Designing a Minibinder for a DUF327 Family Protein

The target is a DUF327 family protein from Bacillota.

Target sequence: MKINGINKQAFWPKKNKVESKGEKSFNNQLDLANREHSKEQLRKMLKKINHVGNMLKVQASESSVADYKQLITEYLAYVLKNFYTLRKSRSLDYSTLYTRIEIIDKEVEQLTEHLLENEKEALDIVATLDKINGLLLDIYQ

Starting minibinder: SERQRRKIAFAQKFFLDFDLEELKKMDPDSPELRIFRIIFRQFTEGGPLLQRALLENPELRELVIWLYENFPEDFDPEFKKKVEEALQ

Predicted complex (target, then binder):
Amino acid sequence: MKINGINKQAFWPKKNKVESKGEKSFNNQLDLANREHSKEQLRKMLKKINHVGNMLKVQASESSVADYKQLITEYLAYVLKNFYTLRKSRSLDYSTLYTRIEIIDKEVEQLTEHLLENEKEALDIVATLDKINGLLLDIYQ
Amino acid sequence: SERQRRKIAFAQKFFLDFDLEELKKMDPDSPELRIFRIIFRQFTEGGPLLQRALLENPELRELVIWLYENFPEDFDPEFKKKVEEALQ
Repeated sequence: MKINGINKQAFWPKKNKVESKGEKSFNNQLDLANREHSKEQLRKMLKKINHVGNMLKVQASESSVADYKQLITEYLAYVLKNFYTLRKSRSLDYSTLYTRIEIIDKEVEQLTEHLLENEKEALDIVATLDKINGLLLDIYQ
Repeated sequence: SERQRRKIAFAQKFFLDFDLEELKKMDPDSPELRIFRIIFRQFTEGGPLLQRALLENPELRELVIWLYENFPEDFDPEFKKKVEEALQ
């Protein structure tokens, strides 16, 4: 009752929610297990992003830039889904999270434009990649 | 390619997890909806196969039409054309 039907700001799909009524301890165990699985998945995704990002420092191509952008988009999608799954157990202001996602979006767009069009010489590719990696790591913690 | 199919499948699965009726109730200026819109634009921009796949799935088609009616600026020109044709 208290966690399932009250929060009008939870917009995650109901078909992924665990059916639970009157069993707070059971729901807490499922929420904790889901959180640990989500953290491990995000770590795996971040490792892959870092790997592709390191390759961009040496050599970039249209396909490798597209792969990098796709991986970051998938990471942010997973964060958004996971964030709203956990929201019911915590009454927290996540405005900082959303601001960081907007910054990441801007940084990735700027980097990909530079790498593909090559009309802006002043961009420090290594520093930009390191900034993006730091922001992605921060967003989860 | 298999890579492209995997990318399309990931995005479709992600969007199928959303409840459209809950999205419709959200404040248009809410940070949650703004982030959802960023992710939608990033997945679909320049992706003609995903654009078609979203419109061919009846549940996702409904989501896409709603997003187009409310946030057409999130759609690249080719996607706008596909949505307009689907509305006819």

All structures and binding outcomes here are computed predictions, not measurements.

Problem: The starting design is the current lead. Its Asp17 forms a salt bridge with target Lys81, its Pro31 rests on target Tyr98, and its Arg34 pairs with target Glu102. Are D17L, P31R and R34Q together a predicted gain, loss or wash?

Solution: A large loss. The variant has no reliable modelled pose. Giving up charge pairs on both helices may be costly, but no mutation can be singled out.

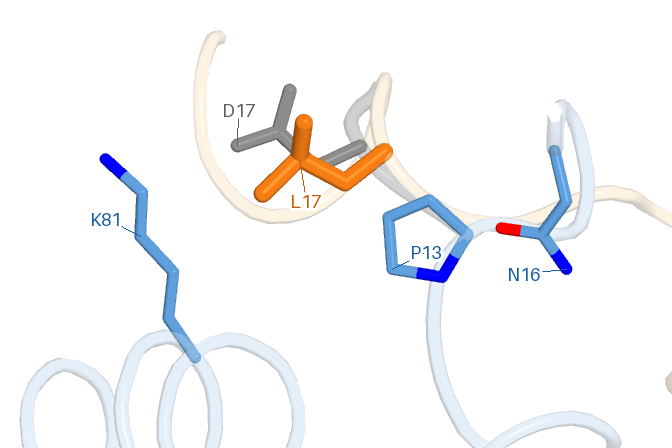
D17L near target Pro13, Asn16 and Lys81, with the old side chain gray, the new one orange and target residues blue. Throughout, dashed lines are the polar contacts of just the one model drawn; the description keeps to bonds found in a majority of the models.

Problem: Binder Ile38, in helix 3, lies against target Glu102 and Asp105, while binder Glu59, in helix 5, has no lasting contact. What do I38A and E59V do to predicted binding?

Solution: They impair it greatly. Neither new residue holds a contact, the binder shifts, and its Arg41 loses a salt bridge to target Asp105. Alanine probably leaves a gap, though Val59 may also contribute.

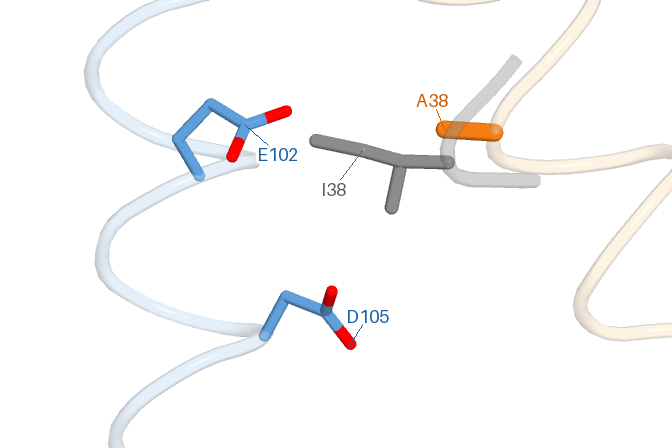
I38A beside target Glu102 and Asp105.

Problem: In helix 3, binder Glu32 touches target Phe11 and Tyr98 and pairs with target Arg87. Binder Arg41 pairs with target Asp105. Is it correct that a variant with E32D and R41A is predicted to outperform the current lead?

Solution: No, it underperforms badly, and its placement is uncertain. Aspartate keeps the charge but shortens the reach, while alanine cannot form a salt bridge. Either could matter.

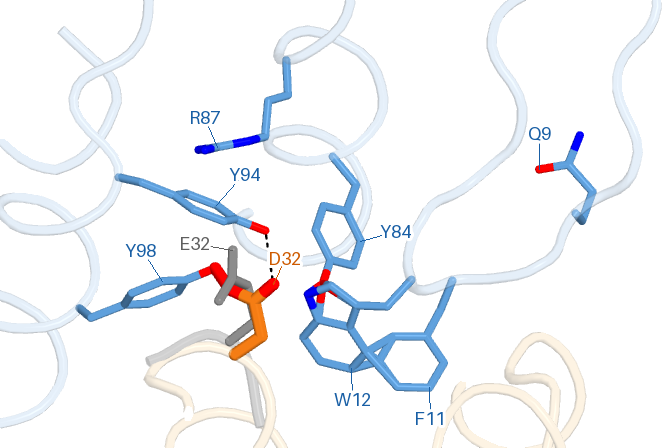
E32D with target Phe11, Arg87, Tyr98 and nearby residues.

Problem: Binder Phe14, in helix 1, covers target Ala77, binder Asp17 pairs with target Lys81, and binder Phe36 touches target Leu80. Is the variant with F14Q, D17L and F36L a predicted improvement?

Solution: No, it is a long step backward, with no dependable pose. Losing aromatic surface and a charge pair at once plausibly weakens the hold on this target helix.

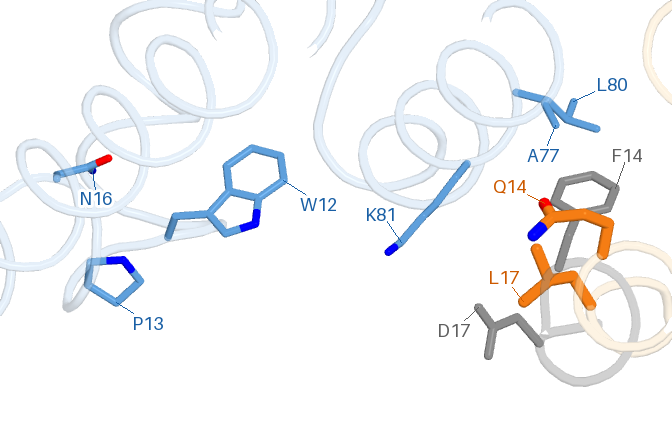
F14Q and D17L near target Ala77, Leu80 and Lys81.

Problem: Binder Phe14 sits on target Ala77, and binder Ile35, in helix 3, nestles among target Leu80, Tyr98 and Ile101. Do F14Y and I35F make a stronger predicted binder?

Solution: No, a far weaker one. Tyr14 adds a hydrogen bond to the backbone of target Ala77, and Phe35 extends to target Leu76 and Val79, but the pose moves. Extra contacts need not mean a better fit, and the larger ring at 35 may crowd its pocket.

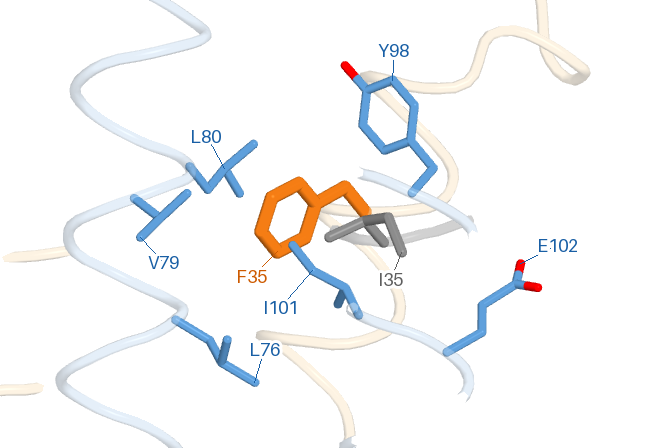
I35F among target Leu76, Val79, Leu80, Tyr98 and Ile101.

Problem: Binder Glu32 meets target Phe11, Arg87 and Tyr98. Binder Phe43, in helix 3, lies across target Gln70, Thr73, Glu74 and Ala77. Is the target expected to be bound less tightly after E32N and F43Y?

Solution: Yes, much less tightly. In a shifted pose, Asn32 only grazes target Leu80 and Tyr84, and Tyr43 keeps just target Thr73. The lost salt bridge and reduced ring packing are both plausible causes.

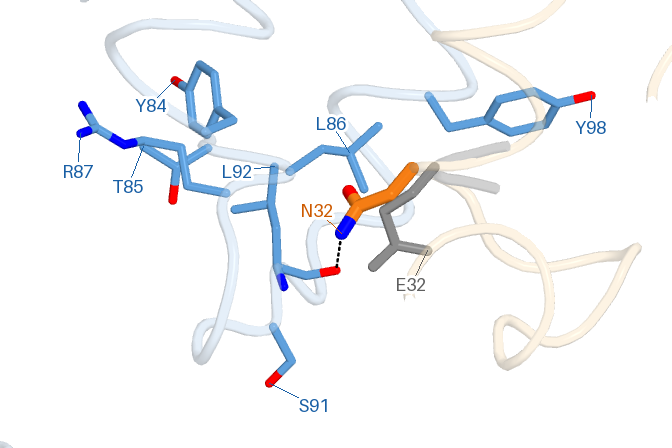
E32N near target Tyr84, Arg87 and Tyr98.

Problem: Binder Asp17 and Arg41 pair with target Lys81 and Asp105, respectively. Binder Gln42 touches target Thr73 and hydrogen bonds to target Asp105 and Glu109. Should D17L, R41Y and Q42Y bring a predicted gain, loss or wash?

Solution: A large loss, without a trustworthy pose. Bulky, uncharged side chains probably suit these charged partners poorly. Every variant containing D17L has fared badly, but always with other mutations present.

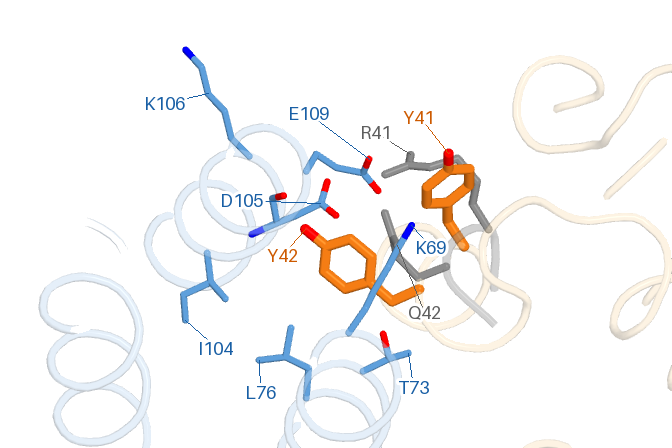
Q42Y and R41Y laid onto the earlier design's pose, near target Thr73, Asp105 and Glu109.

Problem: Binder Phe14 contacts target Ala77. How does F14Y alone affect predicted binding?

Solution: It enhances binding, and this variant becomes the current lead. Tyr14 keeps the packing, reaches target Lys81 and hydrogen bonds to the backbone of target Ala77. The pose also shifts, pairing binder Glu22 with target Arg87 while separating binder Lys7 from target Asp67. The benefit may therefore come from the new seating as much as from the hydroxyl. The result also casts suspicion on I35F in the earlier pairing.

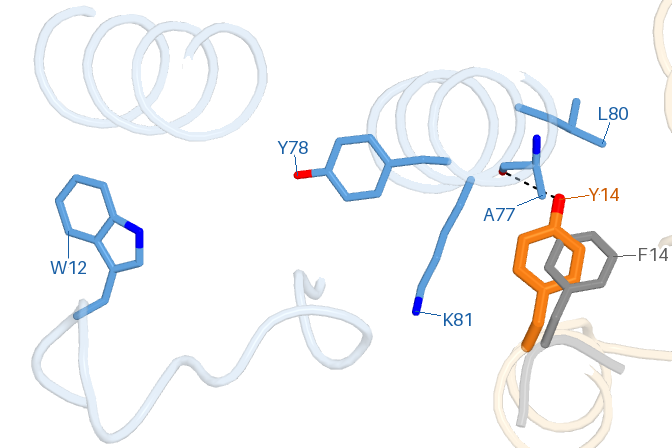
F14Y with target Ala77, Leu80 and Lys81.

Problem: Binder Phe18, in a loop, touches target Leu80 and Tyr84. Binder Ile35 contacts target Leu80, Leu97, Tyr98 and Ile101, and binder Ile39 contacts target Leu76, Ala77 and Leu80. Would it be fair to expect F18M, I35Y and I39L to outperform the current lead?

Solution: No, the variant falls far short and cannot be placed with confidence. Reshaping neighboring isoleucines and bringing a hydroxyl into a nonpolar patch could spoil the fit, although the separate effects are unknown.

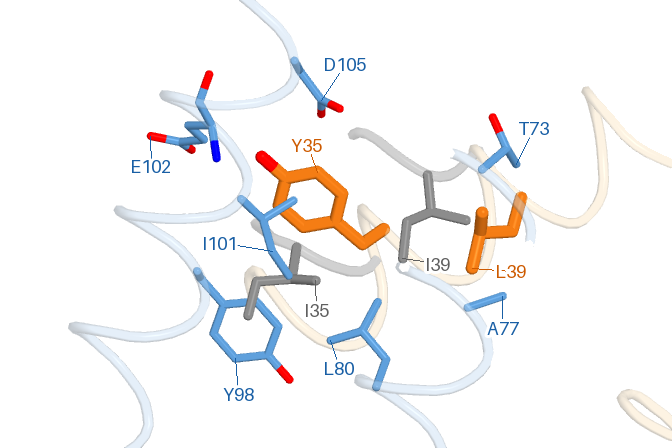
I35Y and I39L near target Ala77, Leu80, Tyr98 and Ile101.

Problem: Binder loop residue Asp19 brushes target Tyr84, and binder Met26 brushes target Tyr84 and Arg87. Binder Phe43 rests on target Thr73 and Ala77. Are D19I, M26W and F43Y a predicted improvement?

Solution: No, they are a major step backward. Ile19 reaches target Trp12, Trp26 finds no stable partner, and Tyr43 adds target Glu74. The binder moves and its Tyr14 loses the backbone hydrogen bond. F43Y is a suspect, having now appeared in two poor variants.

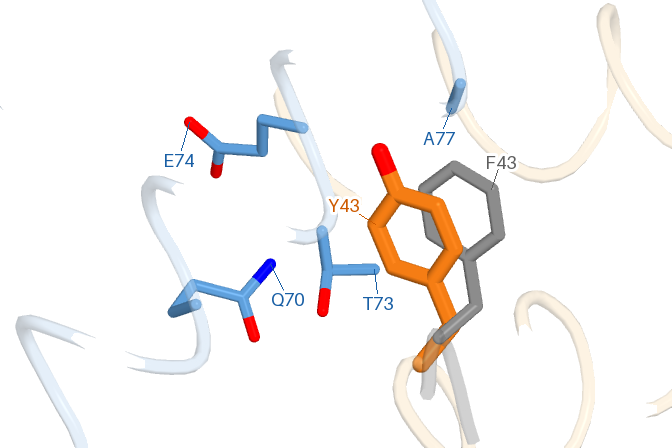
F43Y by target Gln70, Thr73, Glu74 and Ala77, with the old binder laid onto the new pose.

Problem: Binder Asp19 skims target Tyr84, while binder Gln42 hydrogen bonds to target Thr73 and Asp105. Is the variant with D19W and Q42N predicted to be a stronger binder?

Solution: No, it is about equivalent, so the current lead stays. Trp19 lies on target Leu80 and Tyr84. Asn42 keeps the bond to target Asp105 and touches target Lys69 and Thr73, suggesting that a shorter amide can serve. Binder Tyr14 loses its backbone bond as the pose shifts, so gains and losses may cancel.

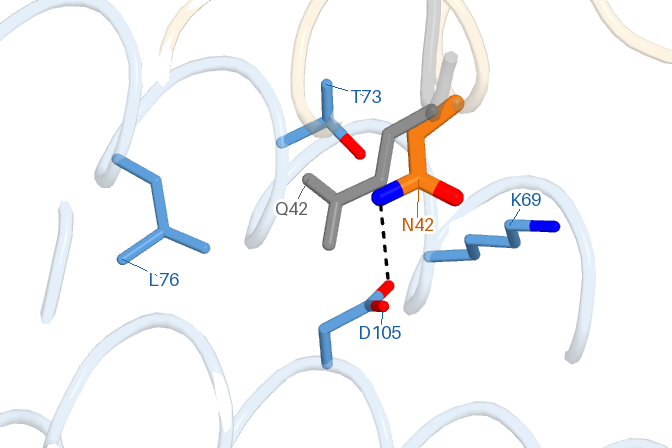
Q42N with target Lys69, Thr73, Leu76 and Asp105.

Problem: Binder Phe43 packs against target Thr73 and Ala77. Will the modelled binding be less tight after F43Y alone?

Solution: Yes, far less tight. Tyr43 touches the same residues, while binder Lys7 and Phe10 lose their packing on target Gln70 and Glu74, and other contacts form along helix 3. These changes do not clearly explain so large a drop. The hydroxyl may be hard to accommodate here, which fits all the variants carrying it.

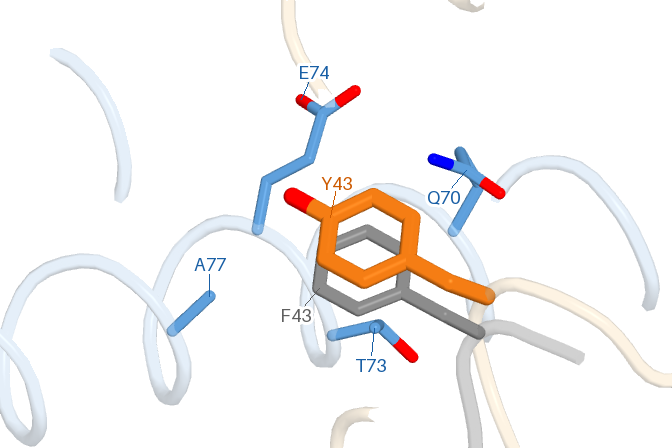
F43Y with target Gln70, Thr73, Glu74 and Ala77.

Problem: Binder Met26 lightly touches target Tyr84 and Arg87, and binder Arg34 leans on target Tyr98. Do M26R and R34A amount to a predicted gain, loss or wash?

Solution: A wash, and neither is kept. Arg26 makes no lasting contact, while Ala34 still touches target Tyr98, so a long, charged side chain seems unnecessary at 34. The pose shifts, and binder Tyr14 trades target Ala77, hydrogen bond included, for target Tyr78.

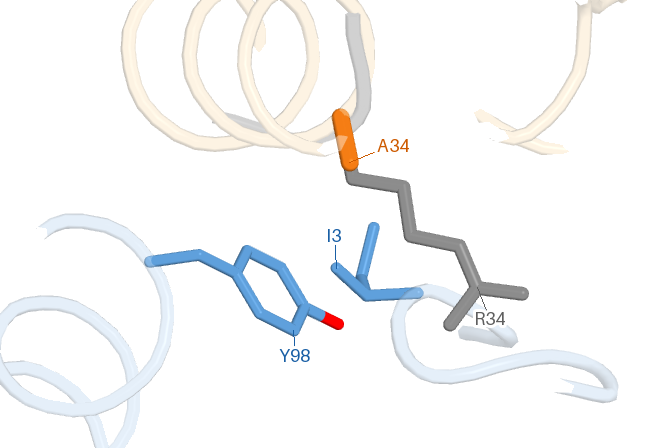
R34A near target Ile3 and Tyr98, with the old binder laid onto the new pose.

Problem: Binder Glu22, in helix 2, hydrogen bonds to target Tyr84 and pairs with target Arg87. Binder Pro31 touches target Tyr94 and Ser95, and binder Ile39 sits on target Leu76, Ala77 and Leu80. What is the predicted effect of E22R, P31H and I39H?

Solution: They impair binding severely, leaving no convincing pose. Arg22 could repel target Arg87, and His39 brings a polar ring to a nonpolar surface, but the blame cannot be divided.

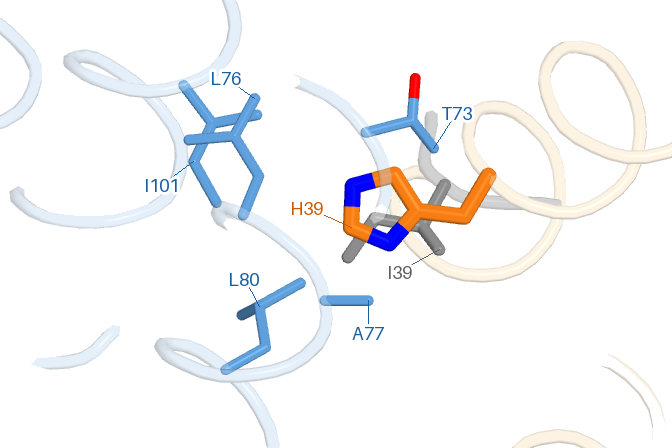
I39H near target Leu76, Ala77, Leu80 and Ile101.

Problem: Binder Gln4 and Arg5, in helix 1, and Gly46, in a loop, have no lasting target contacts. Is it correct to predict that Q4E, R5E and G46N outperform the current lead?

Solution: Correct, and all three carry forward into the current lead. The new residues also stay clear of the target, but binder Lys7 regains its salt bridge with target Asp67. Glutamates near a helix's N-terminus often stabilize it, so the effect may be indirect. No single mutation can take the credit.

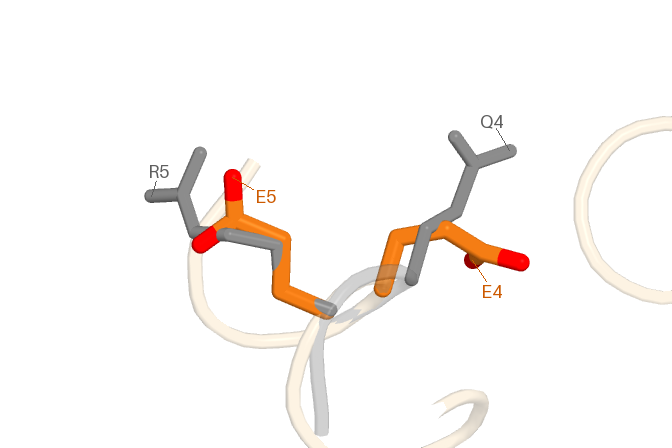
Q4E and R5E, with no target residue close enough to be drawn.

Problem: Binder Ile35 sits among target Leu80, Leu97, Tyr98 and Ile101. Is I35F alone a predicted improvement?

Solution: No, it is a big step backward. Phe35 reaches target Leu76 and Val79 but gives up target Leu97 and Tyr98, and binder Lys7 again parts from target Asp67. The pocket seems to prefer a compact, branched side chain, consistent with the poor showing of every variant with an aromatic ring here.

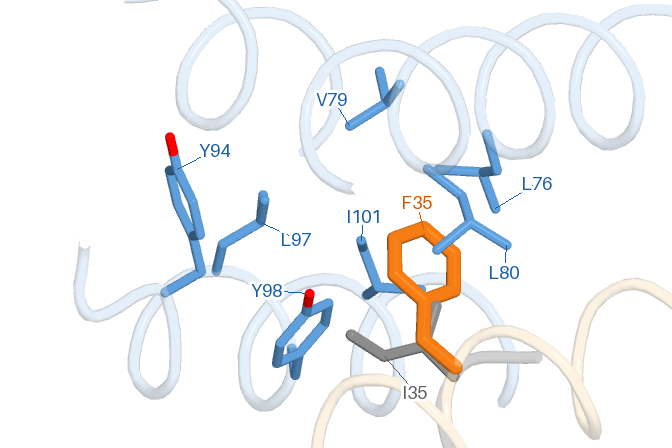
I35F among target Leu76, Val79, Leu80, Leu97, Tyr98 and Ile101.

Problem: Binder Tyr14 packs against target Ala77 and hydrogen bonds to its backbone. Binder Phe18 touches target Leu80, Lys81 and Tyr84. Do Y14F and F18Y give a stronger predicted binder?

Solution: Yes, stronger, and this variant becomes the current lead. Phe14 keeps the packing without the hydrogen bond, and Tyr18 only grazes target Leu80. The pose shifts, and binder Phe36 leaves target Leu80. The contacts do not explain the gain, but the hydroxyl at 14 appears dispensable in this setting.

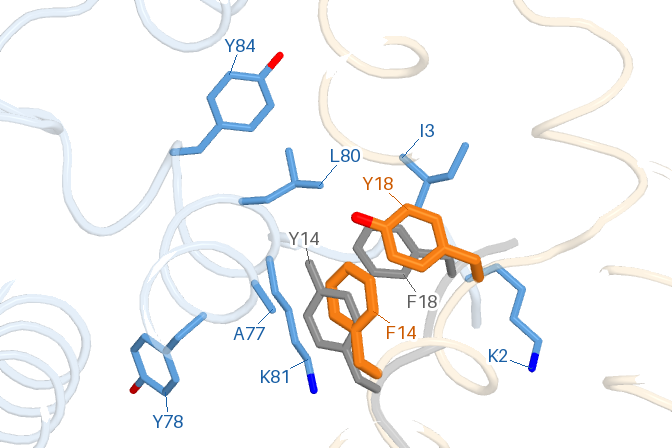
F18Y and Y14F near target Ala77, Leu80, Lys81 and Tyr84.

Problem: Binder Asp19 now has no persistent target contact. Is the target predicted to be bound less tightly after D19K?

Solution: No, about equally tightly, and the mutation is not kept. Lys19 also lacks a partner, although binder Tyr18 settles against target Leu80. Reversing the charge probably matters little because this position stays outside the interface.

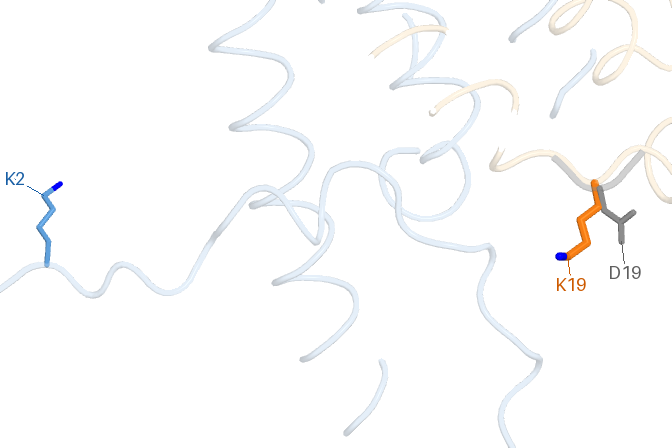
D19K near target Lys2.

The best design overall carries Q4E, R5E, F18Y and G46N, with position 14 back to phenylalanine. Its modelled interface is confident, and it is predicted to bind far better than the starting design.

Final sequence: SEREERKIAFAQKFFLDYDLEELKKMDPDSPELRIFRIIFRQFTENGPLLQRALLENPELRELVIWLYENFPEDFDPEFKKKVEEALQ

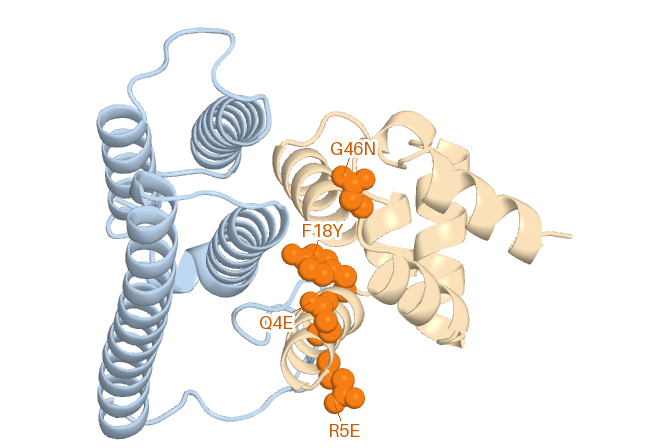
The final complex, with the target pale blue, the binder pale orange and side chains that differ from the start as orange spheres.

The predictions favor a nonpolar core supplied by binder helix 3. Ile35 and Ile39 cover target Leu76, Ala77, Leu80, Leu97, Tyr98 and Ile101, with Ile38 alongside and Phe43 across target Gln70, Thr73, Glu74 and Ala77. From helix 1, binder Phe10 meets target Glu74, and an aromatic ring at 14, either phenylalanine or tyrosine, covers target Ala77.

Around this core, the favored design matches the target's charges. Binder Arg3 and Lys7 pair with target Asp67, binder Arg6 with target Glu74, binder Asp17 with target Lys81, and binder Arg41 with target Asp105. An amide at binder position 42 also hydrogen bonds to target Asp105.

The clearest things to avoid are phenylalanine at binder position 35 and tyrosine at 43, each a large predicted loss alone. Shrinking Ile38, replacing Ile39 or removing the charges at 17 and 41 also looks risky, though these were tried only in combinations. Binder positions 19, 26 and 34 appear more forgiving. The lasting predicted gains involve residues with little or no target contact, so the predictions favor preserving the core and adjusting its surroundings.